# Nanobody mutations against Pathogenicity locus

The target is Pathogenicity locus, from Puniceicoccales.

Target sequence, possibly a single domain: MKGRGGAGTLDSLIPLAELDAFMPPRKKKETDYEALSSSFMRVPKMKVDAARALLSLGLKQIYQLEGRSPDSLFDEYKKLQPKADLELRACFRLAVYYAENQPPDPAMMELSVWRK

Starting nanobody, numbered sequentially along the chain: QVQLVESGGGLVQAGGSLRLSCAASGISVSSVSMAWYRQDPGKQRALVARIFRRGRITYDDSVKGRFTISRDNAKNTVHLQMNSLKPEDTAVYYCNALLAAFELEYWGQGTQVTVSS

The predicted pose of the binder on its target:
């Protein structure tokens, strides 16, 4: 039996993904301020680029990551930013793990664990 | 090796109740997200209810107020209490365990629920 299927999807976020088609270009510094102040930055070892990426997908709170496939989230982000760094995928995996595991195992809160 | 075994399905008249059980082995039901899905012939499985590891619960709108998902950690089981059953609730019901960060998902064999008029 395969180990995939049935998990939460980004289908509920499709309307938010359309915002990029209508939004004016934002300066990078303004985007970083939103990301730096987001709840995603409370995830240990979280990078501001990854918080910005999650915000661009319409996610705002850590609990919204529960049950979501981090690799699917990254694939959706690549539709917006085709040159997205694979390091962001590791950050998405870390963030989903953190959302689903409280308290987290400290050994799992290292980005190197999630880079494969 | 993770195994999920559903039980409690069967035939029931409209307005009746049924309690589904999912016995887990190889995994603790308190350590993962657990859910019930349903499948109609020719369709994809659809979420009915989910209980997240931290206790948050979500229901499909069509079952809110009638179905209740719960965990029994001592018996390592998850239940779906199905009240006020309707013929539209007829389906195969599946137990699901999810570790989303690891991309791991487990399914039971399914149990048939048939609600007659």
């Amino acid at each position: 039996m395969k180990g995939r299927g049935g998990a939460g999807t980004l289908d509920s976020l499709i309307p938010l993904a359309e915002l990029d088609a209508f939004m004016p270009p934002r300066k990078k510094k303004e985007t970083d301020y939103e990301a730096l102040s987001s709840s995603f930055m409370r995830v240990p070892k979280m990078k501001v680029d990854a918080a910005r990426a999650l915000l661009s997908l319409g996610l705002k709170q850590i609990y919204q990551l529960e049950g979501r496939s981090p690799d699917s989230l990254f694939d959706e982000y690549k539709k917006l930013q085709p040159k997205a760094d694979l390091e962001l995928r590791a950050c998405f995996r870390l963030a989903v793990y953190y959302a689903e595991n409280q308290p987290p195992d400290p050994a799992m809160m290292e980005l190197s664990v999630w880079r494969k | 090796q993770v195994q999920l075994v559903e039980s409690g399905g069967g035939l029931v008249q409209a307005g009746g109740s049924l309690r589904l059980s999912c016995a887990a082995s190889g995994i603790s039901v308190s350590s993962v997200s657990m859910a019930w899905y349903r499948q109609d012939p020719g369709k994809q499985r659809a979420l009915v209810a989910r209980i997240f590891r931290r206790g948050r619960i979500t229901y499909d709108d069509s079952v809110k107020g009638r179905f209740t998902i719960s965990r029994d950690n001592a018996k390592n089981t998850v239940h779906l209490q199905m009240n006020s059953l309707k013929p539209e609730d007829t389906a195969v019901y599946y137990c699901n365990a999810l570790l989303a960060a690891f991309e791991l998902e487990y399914w039971g064999q399914g149990t048939q629920v048939t609600v007659s008029s």

Every structure and effect we discuss is a model's prediction, untested by experiment.

## 1. Binder positions 50, 56 and 98

After R50→L/R56→P/L98→I, the binder is predicted to bind far more loosely than the parent sequence, here our starting design. In the parent, R56 in CDR2 forms a salt bridge with target E66, L98 in CDR3 rests on target G67, and R50 has no steady partner. The candidate finds no reliable pose. Proline cannot make that salt bridge, which may be part of the cost.

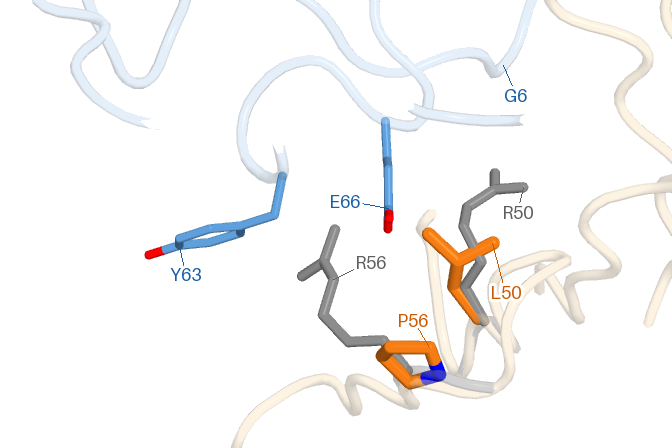
R56→P/R50→L is overlaid on the parent's pose near target Y63 and E66, with old side chains gray, new ones orange and target residues blue. The close-ups each come from a single predicted structure, whose polar contacts are dashed; the description keeps to bonds found in a majority of the models.

## 2. Binder positions 54, 100 and 104

The R54→S/A100→S/L104→E variant, modelled with the target, is seemingly a weaker binder. The parent's R54 touches target Q102, its A100 lies on target G67 with a backbone hydrogen bond to target E100, and its L104 has no lasting contact. With the new pose uncertain, we cannot separate the three mutations.

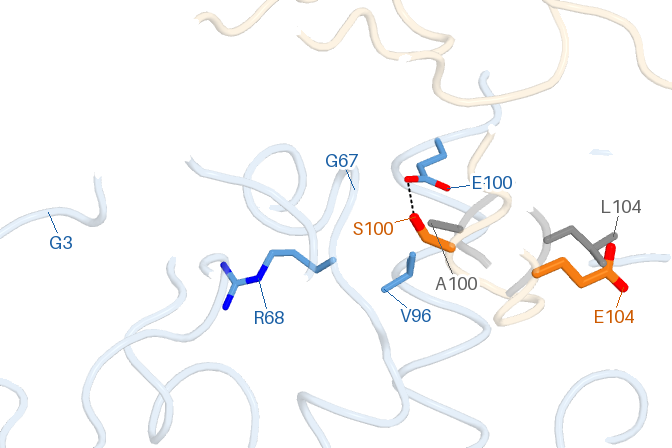
A100→S/L104→E is shown with target G67, R68 and E100.

## 3. Binder positions 54, 99 and 103

R54→T/L99→M/E103→D is predicted to render the binder more potent at binding the target. The pose shifts, and T54 trades arginine's contact with target Q102 for packing and a hydrogen bond with target E66, a natural partner for a hydroxyl. M99, like the leucine, only grazes target E100. The shorter D103 gives up glutamate's contacts with target S69, P70 and D71, yet stays near D71's like charge. The threonine is a plausible contributor, but all three mutations go forward together as the new parent sequence.

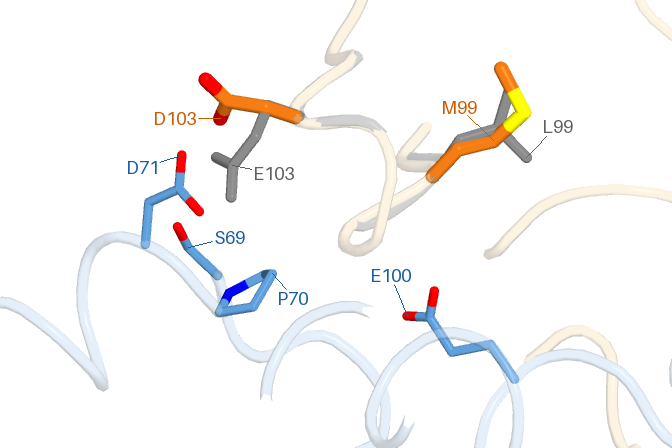
E103→D/L99→M is shown with target S69, P70, D71 and E100.

## 4. Binder positions 52 and 102

After F52→Y/F102→W, binding is expected to be looser. Y52 keeps phenylalanine's contact with target E66 and adds G67, while W102 meets the same hydrophobic target residues as before: Y97, M108 and W114. However, binder A101 loses its backbone hydrogen bond to target E100. Perhaps the larger rings nudge CDR3 out of place.

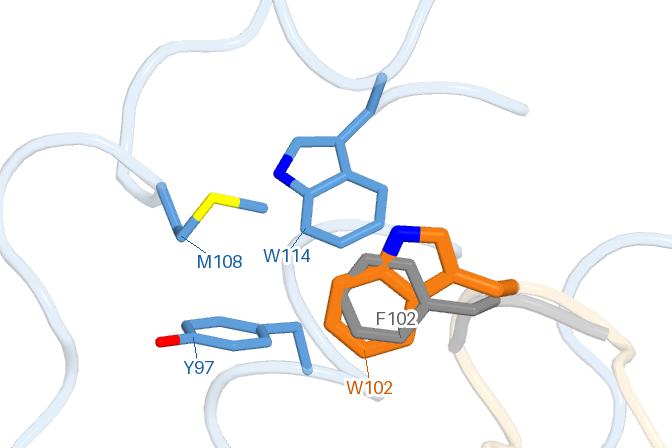
F102→W is shown with target Y97, M108 and W114.

## 5. Binder positions 52, 54 and 102

Modelled in complex, F52→L/T54→K/F102→T seems a much weaker binder, and it has no convincing pose. Two mutations replace residues that touch target E66, including the hydrogen-bonding threonine. The third puts a small polar side chain where a ring covered target Y97, M108 and W114, plausibly a poor trade on a hydrophobic surface.

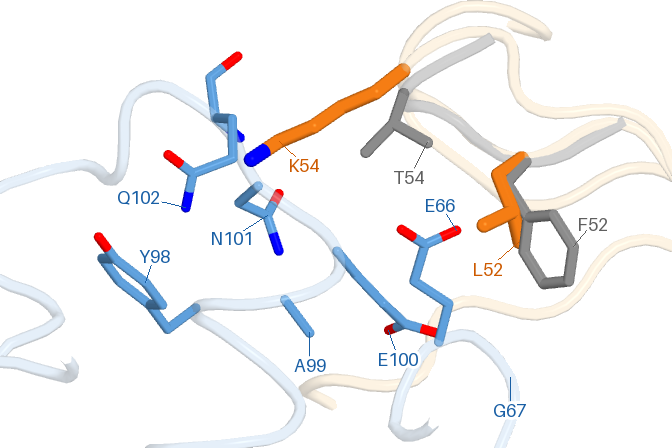
F52→L/T54→K is overlaid on the parent's pose near target E66, G67 and E100.

## 6. Binder positions 98, 100 and 101

L98→I/A100→S/A101→L is predicted to leave the binder about as potent as the parent sequence. In a shifted pose, I98 only brushes target G67, where leucine sat firmly. S100 keeps contact with G67, adds target R68 and hydrogen-bonds to target E100. L101 extends alanine's patch of target V96, Y97 and W114 to P70 and R93, though without the backbone bond to E100.

Binder R53 and T54 also gain contacts with target E100, but binder F102 leaves its hydrophobic patch entirely. Gains and losses seem to cancel, and we keep the parent.

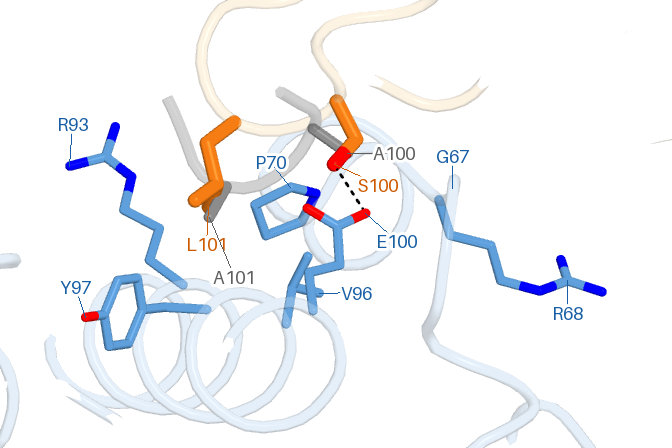
A101→L/A100→S is shown with target P70, R93, V96, Y97 and E100.

## 7. Binder positions 54 and 99

After T54→R/M99→L, the binder is expected to hold on far more loosely. The pose moves, and R54 replaces threonine's hydrogen bond to target E66 with a salt bridge, also reaching target Q102 and the backbone of target A99. L99 loses methionine's faint touch on target E100. These contacts do not explain the drop. But notice that we have undone two mutations from candidate 3, which suggests that D103 alone does not account for that gain.

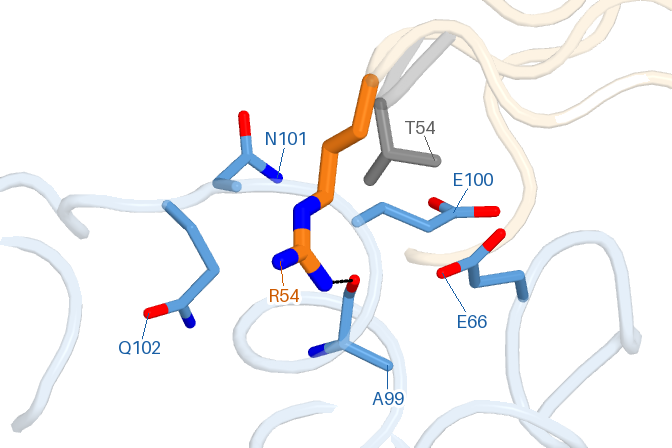
T54→R is shown near target E66, A99 and Q102, with the old binder overlaid on the new pose.

## 8. Binder positions 100 and 102

The A100→V/F102→L variant appears, as modelled, to be a much weaker binder, with no dependable pose. The parent's alanine lies against target G67, where a branched valine may not fit. Leucine stays hydrophobic but lacks the flat ring that met target Y97, M108 and W114. Either mutation could be responsible.

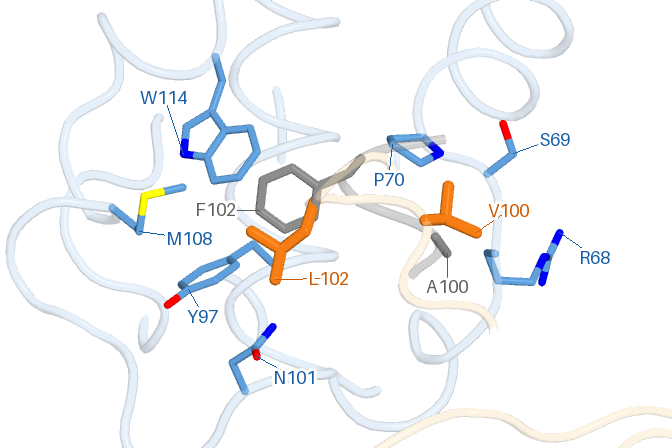
A100→V/F102→L is shown with target R68, S69, Y97, M108 and W114.

## 9. Binder positions 53, 100 and 102

R53→Y/A100→I/F102→L is computed to make the binder far less potent. Again we get no trustworthy pose, and again a branched residue by target G67 accompanies the loss of the ring. This candidate also removes the arginine that hydrogen-bonds to target N101, so we have three possible causes.

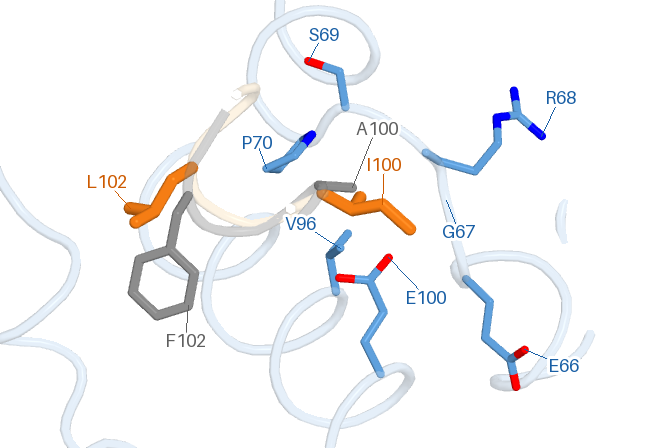
A100→I/F102→L is overlaid on the parent's pose near target G67, V96 and E100.

## 10. Binder positions 53, 100 and 102

After R53→P/A100→R/F102→Y, predicted binding is much looser, and the model cannot place the binder with confidence. Proline has no side-chain donor for target N101. Arginine brings bulk and positive charge to alanine's spot near target G67 and R68. Tyrosine preserves the ring, but that evidently does not rescue the combination.

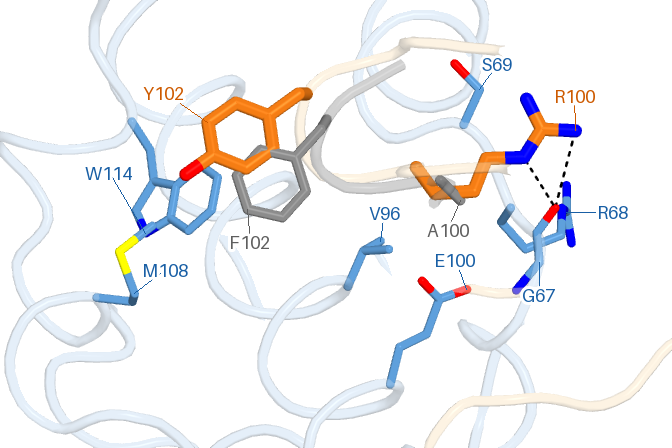
A100→R/F102→Y is shown with target G67, R68, M108 and W114.

## 11. Binder positions 52 and 98

In the modelled complex, F52→H/L98→N looks like a far weaker binder. H52 still lies against target E66 and even adds a hydrogen bond to it. N98, however, only skims target G67 and E100, where leucine packed against G67. Losing that nonpolar contact may matter, and an extra hydrogen bond clearly does not guarantee a better prediction.

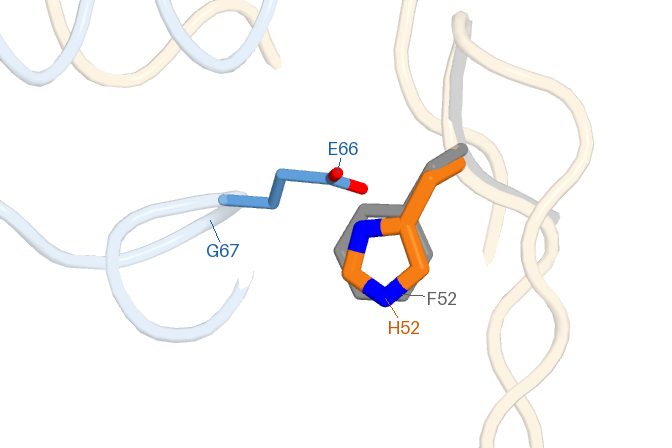
F52→H is shown with target E66 and G67.

## 12. Binder positions 98, 102 and 103

L98→R/F102→I/D103→K is predicted to leave the binder much less potent. You might expect lysine to help, since the parent's D103 sits near the negative charge of target D71. But this candidate also replaces the leucine on target G67 and the ring on the hydrophobic patch. No clear pose emerges, so the value of the charge swap stays unknown.

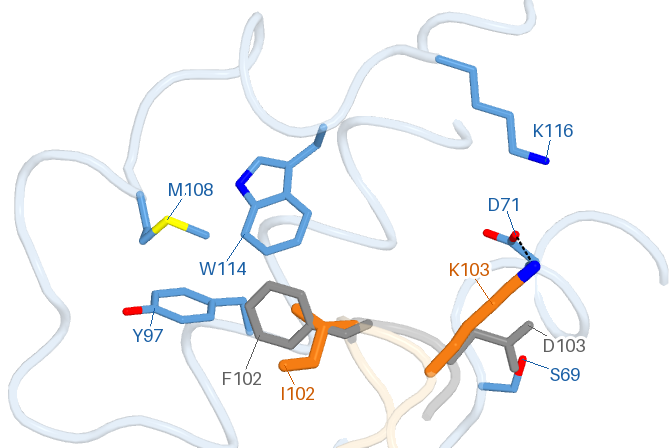
F102→I/D103→K is shown with target D71, Y97, M108 and W114.

## 13. Binder positions 52 and 53

After F52→P/R53→K, the binder is predicted to bind more tightly. P52 keeps contact with target E66, so that contact needs no aromatic ring. K53 retains arginine's hydrogen bond to target N101 and now lies against target E100, whose charge complements its own.

The pose shifts too. Binder S33 and R50 settle onto target G67, and R50 hydrogen-bonds to its backbone. In exchange, binder L98 leaves G67, binder A100 loses its backbone bond to target E100, and binder R56 loses its bond to the backbone of target Y63. The compact proline may let CDR2 reseat, though neither mutation is tested alone. This becomes our parent sequence.

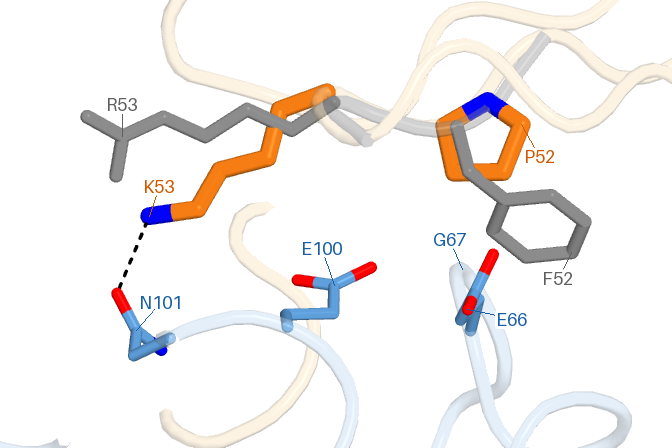
F52→P/R53→K is shown near target E66, G67, E100 and N101, with the old binder overlaid on the new pose.

## 14. Binder positions 100 and 105

The A100→N/E105→Y variant is seemingly a much weaker binder when modelled, and its pose is unresolved. The parent's E105 hardly reaches target T9, while its A100 sits directly on target G67. Crowding there is a reasonable suspicion, since only the small serine has replaced this alanine in a candidate that keeps pace with its parent.

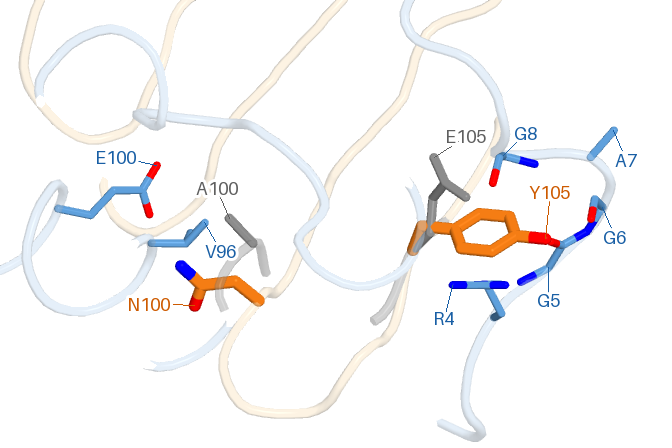
E105→Y/A100→N is overlaid on the parent's pose near target R4, G8, V96 and E100.

## 15. Binder positions 50, 56 and 104

R50→S/R56→Y/L104→N is expected to render the binder far less potent, and it yields no credible pose. In the current parent, R50 forms a salt bridge with target D11 and bonds to the backbone of G67, despite the nearby positive charge of target R68. Binder R56 rests on target Y63 and pairs with E66. Since binder L104 has no steady contact, losing the two arginines is the likelier explanation.

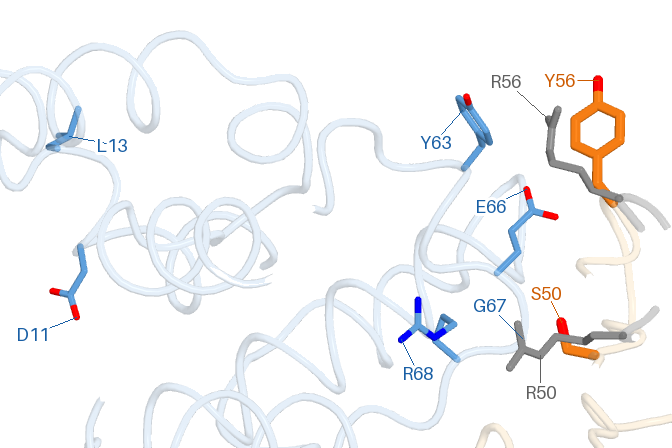
R50→S/R56→Y is shown with target D11, Y63, E66 and G67.

## 16. Binder positions 54 and 103

After T54→Y/D103→S, the binder is predicted to bind far more loosely, with no settled pose. The parent's T54 fits against target E66 and E100, hydrogen-bonding to E66, and tyrosine may be too bulky there. Serine removes the like charge near target D71, but it also replaces an aspartate that now hydrogen-bonds to target S69.

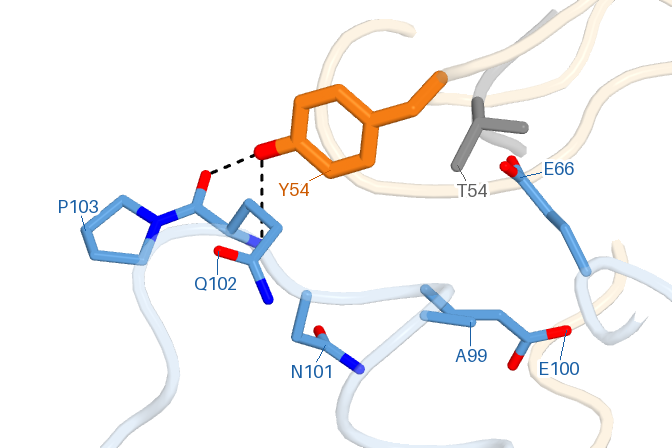
T54→Y is shown with target E66, E100 and N101.

## What this target wants

The best design is candidate 13, carrying F52→P/R53→K/R54→T/L99→M/E103→D. It is predicted to bind far better than the starting nanobody, with moderate confidence in its interface.

Final sequence: QVQLVESGGGLVQAGGSLRLSCAASGISVSSVSMAWYRQDPGKQRALVARIPKTGRITYDDSVKGRFTISRDNAKNTVHLQMNSLKPEDTAVYYCNALMAAFDLEYWGQGTQVTVSS

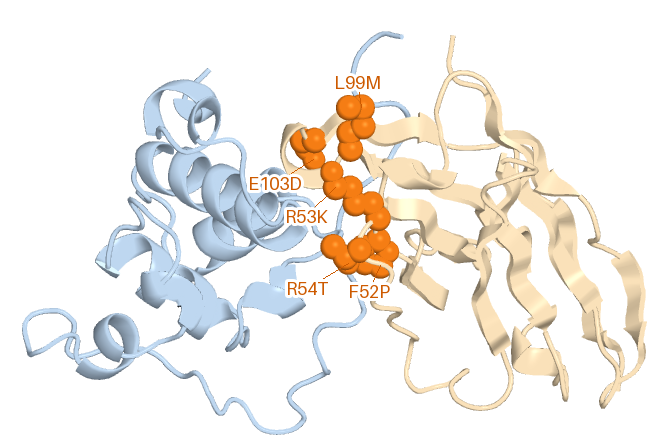
The final complex shows the target in pale blue, the binder in pale orange and the side chains changed from the start as orange spheres.

In CDR2, the predictions favor positive and hydrogen-bonding side chains facing the target's acidic residues. Binder R50 pairs with target D11, binder R56 with target E66, and binder K53 meets target E100 and N101. Compact binder residues, P52 and T54, complete the contact with E66.

In CDR3, they favor a small residue at binder position 100 against target G67, and nonpolar side chains at 101 and 102, where alanine and phenylalanine together cover target V96, Y97, M108 and W114. Binder L98 and D103 both meet target S69.

The predictions disfavor removing the arginines at binder positions 50 and 56, putting long or bulky residues at 54 or 100, placing polar or charged ones at 98, and replacing F102. Because every candidate combines mutations, each of these single-position lessons remains an inference.